Mutating a minibinder against a NUDIX domain-containing protein

The target is a NUDIX domain-containing protein from Actinomycetes.

Target sequence: MAAVLRVERRRSWSYVTELPRHSVSVTGVVFGHDRRVLAIRRSDDDRWVPPGGVLELDETPEEGVVREVYEETGLYVKPEVLVGVYKNMRLHVVSLAFRCHVVAGQQHTTTPEARQVEWFSIDDAQRLMPEARAIRVMDALRDDGPFVRVHDGSDLL

Starting binder, the first parent sequence: NSVKVRLRTPKRPIEEYGSEFKVNFVETDDPEEKAYQKRLREEIEKQKEEYRKSPGGKKPKKPLR

The predicted pose of the binder on its target:
Amino acid sequence: MAAVLRVERRRSWSYVTELPRHSVSVTGVVFGHDRRVLAIRRSDDDRWVPPGGVLELDETPEEGVVREVYEETGLYVKPEVLVGVYKNMRLHVVSLAFRCHVVAGQQHTTTPEARQVEWFSIDDAQRLMPEARAIRVMDALRDDGPFVRVHDGSDLL
Amino acid sequence: NSVKVRLRTPKRPIEEYGSEFKVNFVETDDPEEKAYQKRLREEIEKQKEEYRKSPGGKKPKKPLR
Repeated sequence: MAAVLRVERRRSWSYVTELPRHSVSVTGVVFGHDRRVLAIRRSDDDRWVPPGGVLELDETPEEGVVREVYEETGLYVKPEVLVGVYKNMRLHVVSLAFRCHVVAGQQHTTTPEARQVEWFSIDDAQRLMPEARAIRVMDALRDDGPFVRVHDGSDLL
Repeated sequence: NSVKVRLRTPKRPIEEYGSEFKVNFVETDDPEEKAYQKRLREEIEKQKEEYRKSPGGKKPKKPLR
């Protein structure tokens, strides 16, 4: 946008390569029976979160969430609705979260990306997940979305 | 009011997790759900075929989450 028009003044930094960059991720908020929500314990930081990951360039957001949920849990889901948009202001990651339900597959207890795969009660999700992740579960239970929220990786801002 | 998707399955078959069972589908009478399940089944078979044809049979894991 405007940055492209300033190539001459900021030759090294105001070029096309100077455009803002964000990573895009997707989150699957997957509800099962008994009003439980799918959670994984991430292998890399040991935190409890809904399944999700980086959106690949050749995927739509819905395709990405189906892929990530399957890779991390063994379950295939159908996305129902966009829950919200959640930006990590430190890492510049924009996550698109979808409410989903299970349509196929078999839950694994562990995968390479997820040390544990569990169904949480809503109360457990609020207690055990970081605030910035638990809010996505709570948002998915509301009928007045979608929501736009910002966070620092752990806490809402 | 379902979201329409072009499905993407994992790059490796389910047997990487210790099983090559057929994928179990939730039973439904809803035509829209049946259509979704049909597309998903087709994509799963396509990915299995592509995996069998790939040299080495796997791709590098993406580094970011």

All structures and binding effects here are predicted by computation, not measured in a laboratory.

Does the candidate with V5A, P10I and Y36F bind more tightly than the parent sequence? Prediction: no, binding is far weaker. The binder's Val5 and Pro10, in its first helix, have no steady contacts to lose. Its Tyr36, in the second helix, lies against target Val77, Lys78 and Val103 and hydrogen-bonds to the Val77 backbone. Phenylalanine cannot make that bond, but no reliable pose emerges to show which mutation matters.

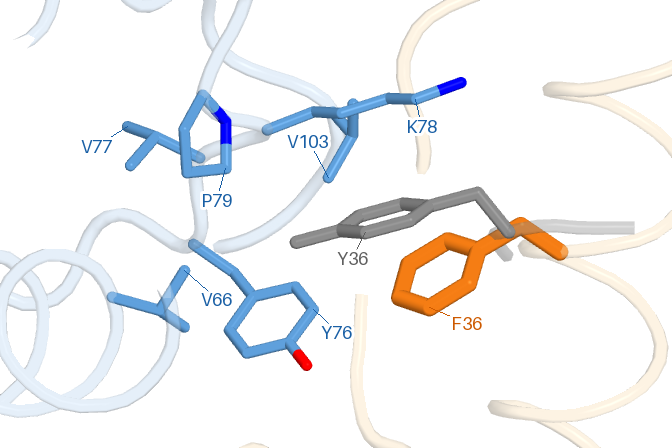
Y36F near target Val77, Lys78 and Val103, with the old side chain gray, the new one orange and target residues blue. These views use one predicted model apiece and draw its polar contacts as dashes; the description keeps to bonds found in a majority of the models.

After R6W, F25L and Y36E, does the binder attach better? Prediction: no, it attaches much less well. In the parent, Arg6 rests on target Glu63 and loop residue Phe25 on target Ala104. Glutamate at binder position 36 trades a well-packed ring for a charge, a possible cost, though the candidate's placement is too uncertain to tell.

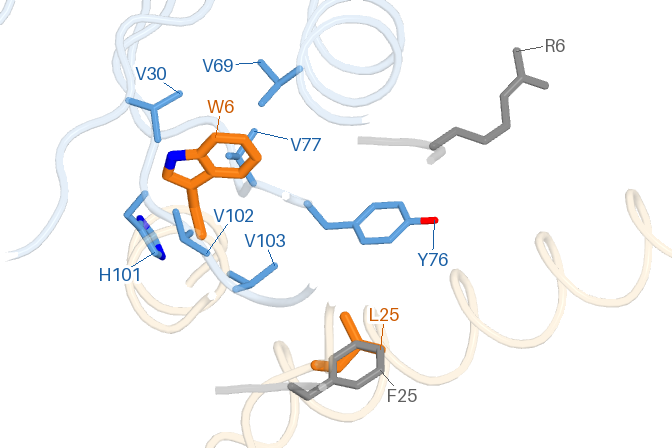
R6W and F25L overlaid on the parent's pose, with target Tyr76, Val77 and Val103.

Do R6L, P13Q and Y36F weaken binding? Prediction: no, they strengthen it, and this candidate becomes the parent sequence. The binder shifts position. Where Arg6 touched target Glu63, Leu6 meets Val66 and Lys78, whose hydrocarbon portions plausibly suit leucine. Gln13 reaches target Tyr70, which Pro13 did not, while Phe36 keeps only the Lys78 contact.

Elsewhere, binder Arg8 gains a salt bridge to target Glu59, and Thr9 meets Tyr70. Binder Glu33 loses its bridge to Lys78, and Ile44 leaves Tyr76. No single mutation can take the credit.

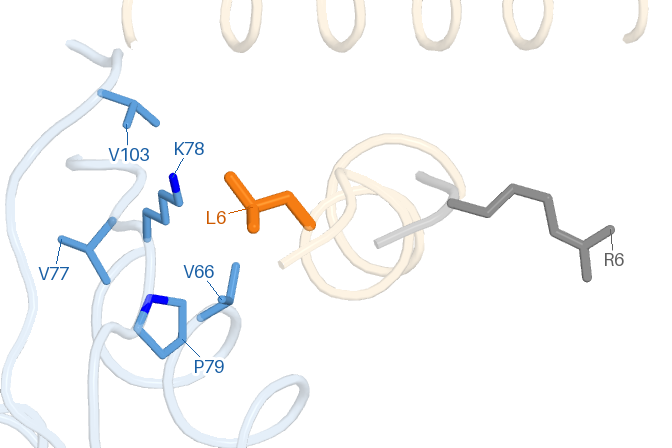
R6L with target Val66 and Lys78, the old binder overlaid on the new pose.

Is binding tighter with V5N, R12K and F21Y? Prediction: no, it is far weaker. The parent's Val5 now touches target Glu62 and Glu63, and its loop residue Phe21 touches Tyr76. Its Arg12, in the first helix, pairs with target Glu56 despite lying near the like-charged Arg67. Lysine keeps that charge with shorter reach, but without a dependable pose the cause stays open.

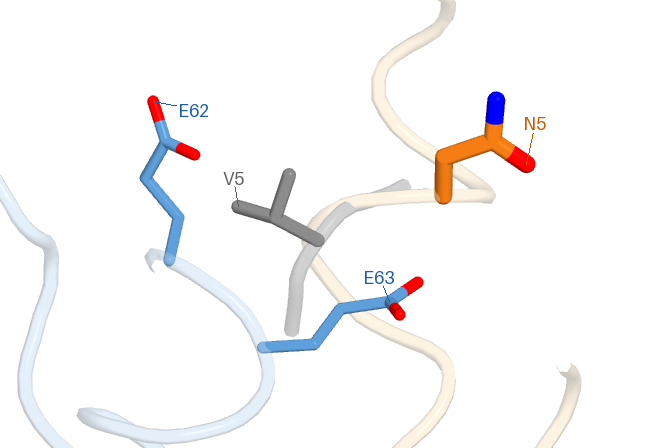
V5N overlaid on the parent's pose, beside target Glu62 and Glu63.

Does the binder attach better with L6F, V23M and F36D? Prediction: no, much less well, and no pose is trustworthy. Larger side chains replace binder Leu6, against target Val66 and Lys78, and loop residue Val23, against Tyr76. Aspartate at position 36 could in principle pair with target Lys78, but gives up the ring that rests on it.

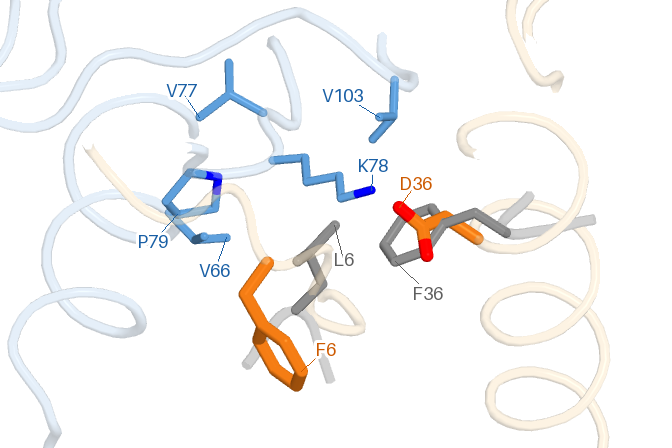
L6F and F36D overlaid on the parent's pose, near target Val66, Lys78 and Val103.

Do V5I, N24D and V26L weaken binding? Prediction: yes, greatly. Binder Ile5 keeps valine's contacts and adds target Pro79. In the binder's loop, Asp24 retains the backbone hydrogen bond to target Gly105, and Leu26 retains both the one to Val103 and the packing on Val102 and Val103. These contacts do not explain the loss.

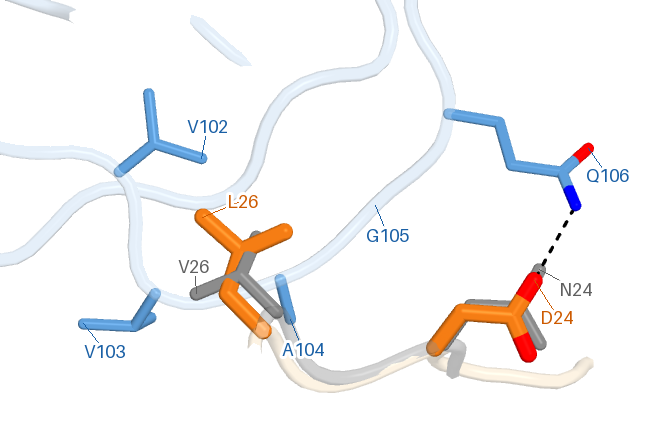
V26L and N24D alongside target Val102, Val103 and Gly105.

Does N24W alone give tighter binding than the parent sequence? Prediction: no, binding is far weaker, with no reliable pose. Binder Asn24 bonds to target Gly105 through its backbone, which tryptophan could also do. The small polar side chain may therefore help shape the loop, or a bulky ring may not fit.

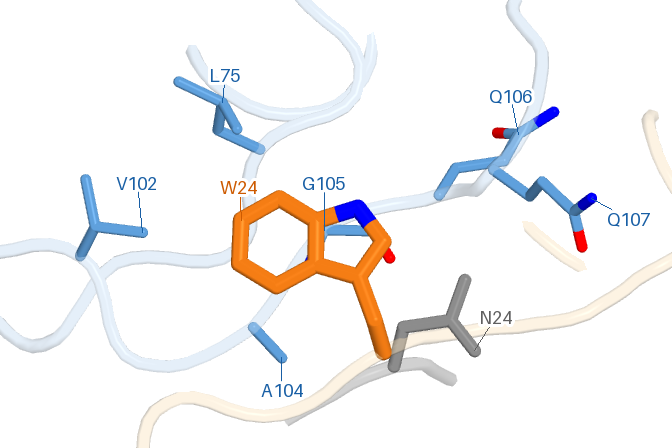
N24W near target Ala104, Gly105 and Gln106.

Is attachment better after V5Y, Q13L and F21K? Prediction: no, it is much poorer. The pose moves. Binder Tyr5 touches target Glu63 but no longer Glu62, Leu13 stays on Tyr70, and Lys21 loses phenylalanine's contact with Tyr76. Binder Leu6 leaves target Val66, and Arg8 loses its salt bridges to Asp58 and Glu59. Those losses seem to outweigh the gains, which join binder Pro10 to target Glu71, Glu16 to Tyr70 and Glu33 to Lys78.

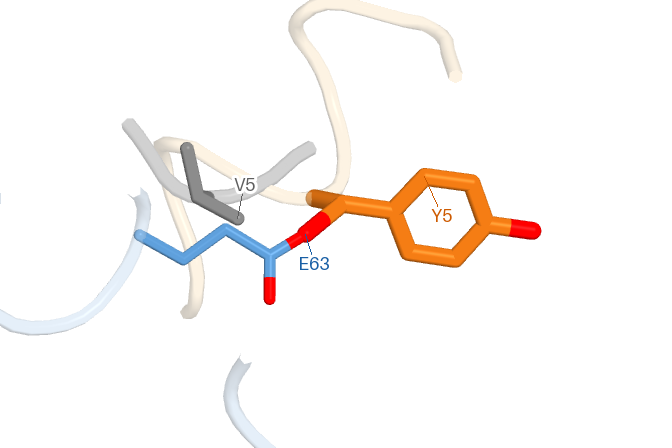
V5Y beside target Glu63, the old binder overlaid on the new pose.

Do L6V, R12D and F21D weaken binding? Prediction: yes, severely, leaving the pose uncertain. Valine shortens the binder side chain that reaches target Val66 and Lys78. Aspartates replace the arginine paired with target Glu56 and the ring against Tyr76. Repulsion from Glu56 is one possible cause among several.

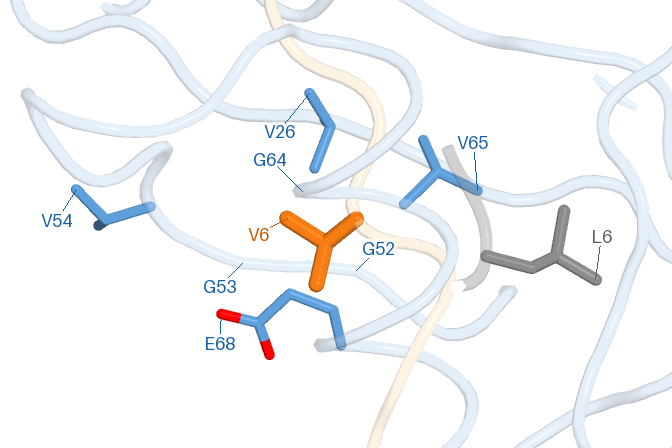
L6V overlaid on the parent's pose, with target Val54, Val65 and Glu68.

Does the candidate with R8G, N24A and F25Y bind more tightly? Prediction: no, far more weakly, and it cannot be placed with confidence. Binder Arg8, in the first helix, forms salt bridges with target Asp58 and Glu59, hydrogen-bonds to the Asp58 backbone and touches Glu63. Glycine offers this acidic patch no side chain, though the loop mutations beside target Gly105 and Ala104 may also contribute.

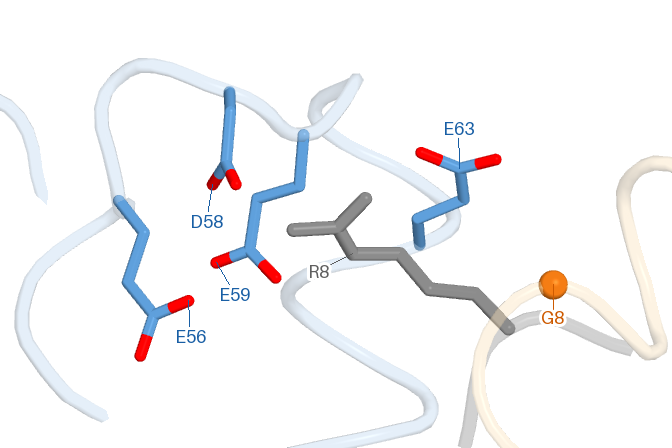
R8G overlaid on the parent's pose, near target Asp58, Glu59 and Glu63.

Do R8Y, Q13E and F25Y help the binder attach? Prediction: no, it attaches much less well. Tyrosine cannot replace binder Arg8's salt bridges, Glu13 brings a charge to the position against target Tyr70, and Tyr25 adds a hydroxyl to the ring beside target Ala104. With no credible pose, their effects cannot be separated.

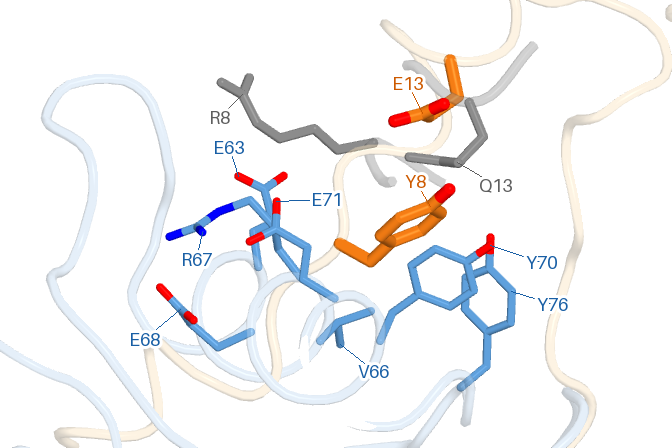
R8Y and Q13E overlaid on the parent's pose, with target Glu63, Arg67 and Tyr70.

Does R12L weaken binding? Prediction: yes, greatly, and no dependable pose remains. Leucine removes the binder's positive charge near target Arg67, but also the salt bridge to Glu56. In this parent, the arginine appears to be worth more than any repulsion it brings.

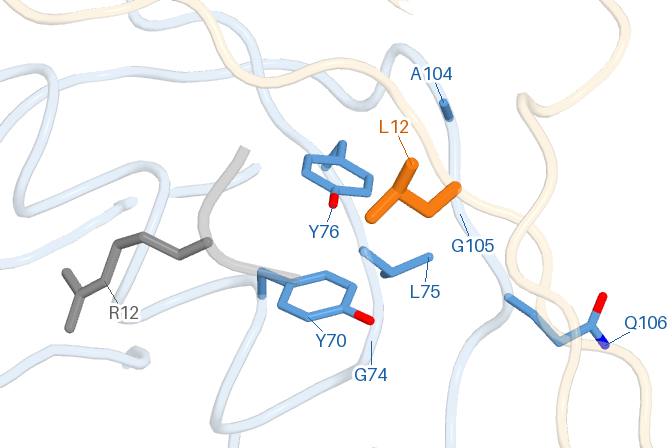
R12L overlaid on the parent's pose, with target Tyr70, Leu75 and Tyr76.

Is binding tighter with T9W, R12N and N24H? Prediction: no, it is far weaker, and the placement is unresolved. Binder Thr9 sits against target Tyr70 and Tyr76, where tryptophan may be too large. The other mutations remove binder Arg12's charge and alter the loop beside target Gly105, two positions that have already shown sensitivity to single changes.

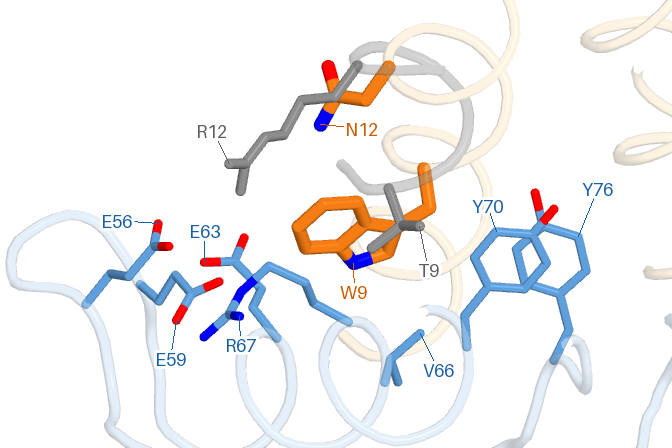
T9W and R12N among target Glu56, Arg67, Tyr70 and Tyr76.

After F21Y alone, does the binder attach better? Prediction: yes, much better, and the candidate becomes the parent sequence. Binder Phe21 only rests against target Tyr76, whereas Tyr21 hydrogen-bonds to both Tyr70 and Tyr76. The added hydroxyl probably accounts for the gain. The earlier loss with F21Y thus points to its companions, V5N and R12K.

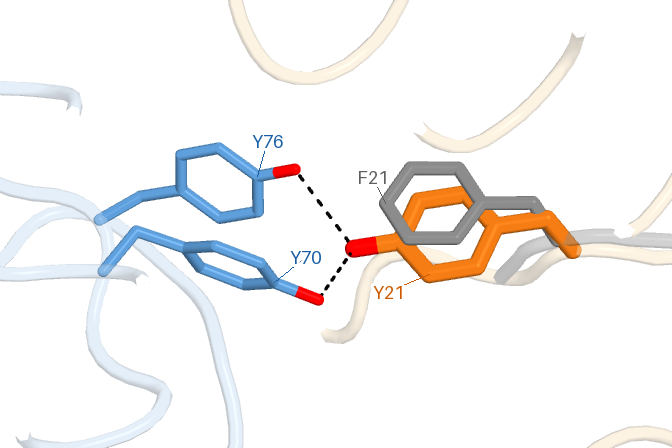
F21Y with target Tyr70 and Tyr76.

Do V5A, P10I and K59G weaken binding? Prediction: no, they strengthen it, giving a new parent sequence. Binder Ala5 still touches target Glu62 and Glu63, Ile10 takes over proline's contact with Tyr76, and loop position 59 has no steady contact before or after. Binder Leu6 adds target Tyr76 and Val103, and Ser2 meets Lys78, while Val23 leaves Tyr76 and Arg8 no longer packs against Glu59.

A smaller residue at 5 and the removal of a helix proline may seat the first helix better. Yet V5A and P10I also appear in the first candidate, so their effect seems to depend on the surrounding sequence.

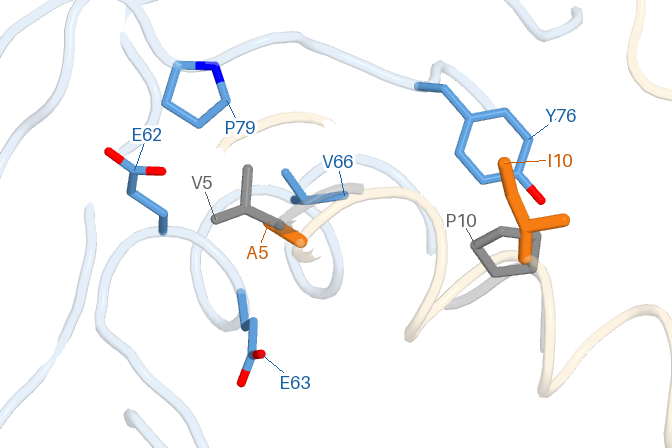
V5A and P10I near target Glu62, Glu63 and Tyr76.

Does the candidate with L6E, F25Y and V26I bind more tightly? Prediction: no, binding is far weaker. Binder Glu6 keeps target Val66 but loses Tyr76 and Val103, plausibly because a charge suits that nonpolar patch poorly. Tyr25 only grazes target Val103 and Ala104, while Ile26 keeps valine's contacts and adds Ala104. Binder Asn1 gains a hydrogen bond to target Lys78 as Ser2 leaves it, and Ala5 reaches Val66.

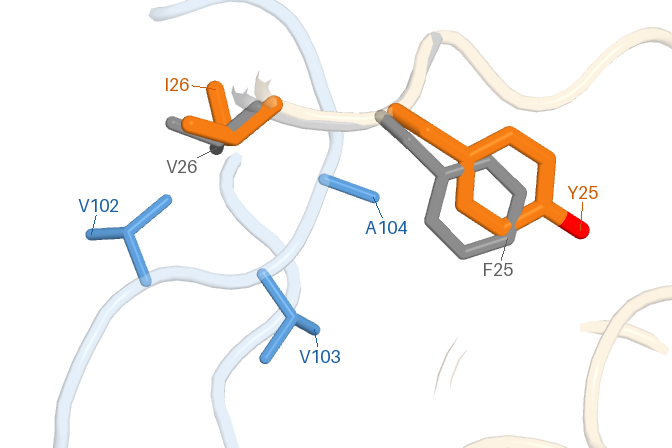
V26I and F25Y alongside target Val102, Val103 and Ala104.

The best design carries V5A, R6L, P10I, P13Q, F21Y, Y36F and K59G. It is predicted to bind far better than the start, with a confidently modelled interface.

Final sequence: NSVKALLRTIKRQIEEYGSEYKVNFVETDDPEEKAFQKRLREEIEKQKEEYRKSPGGKGPKKPLR

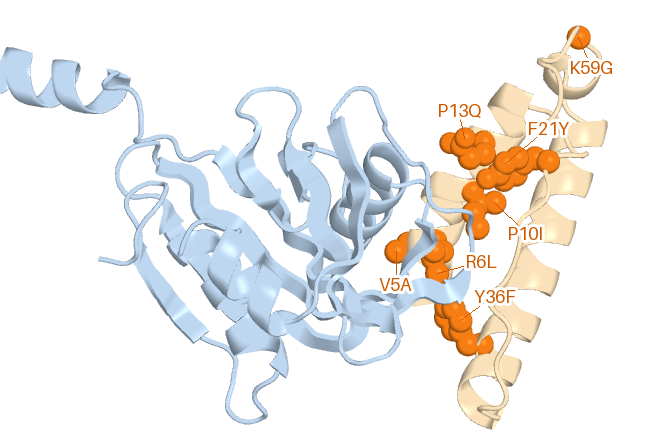
The final complex, target pale blue and binder pale orange, with side chains that differ from the start as orange spheres.

Along the binder's first helix, the predictions favor a small Ala5 beside target Glu62 and Glu63, a nonpolar Leu6 on Val66, Tyr76 and Val103, and a positive Arg8 facing Asp58, Glu59 and Glu63. Target Tyr70 and Tyr76 take packing from binder Thr9 and Ile10 and hydrogen bonds from Gln13, Tyr21 and Arg65. Tyrosine at 21 is the one gain isolated by a single mutation, though it ends up bonding only to Tyr76.

The favored binder loop keeps Asn24, Phe25 and Val26 along target Val102 to Gly105, held by two backbone hydrogen bonds. In the binder's second helix, Glu33 bonds to target His101 and the Phe36 ring rests on Lys78.

The predictions argue against tryptophan at binder position 24 and leucine at 12, although Arg12's bridge to target Glu56 is absent from the final model. More tentatively, since these mutations come in groups, they disfavor losing Arg8, putting tyrosine at 25, and placing acidic side chains at 6, 21 or 36.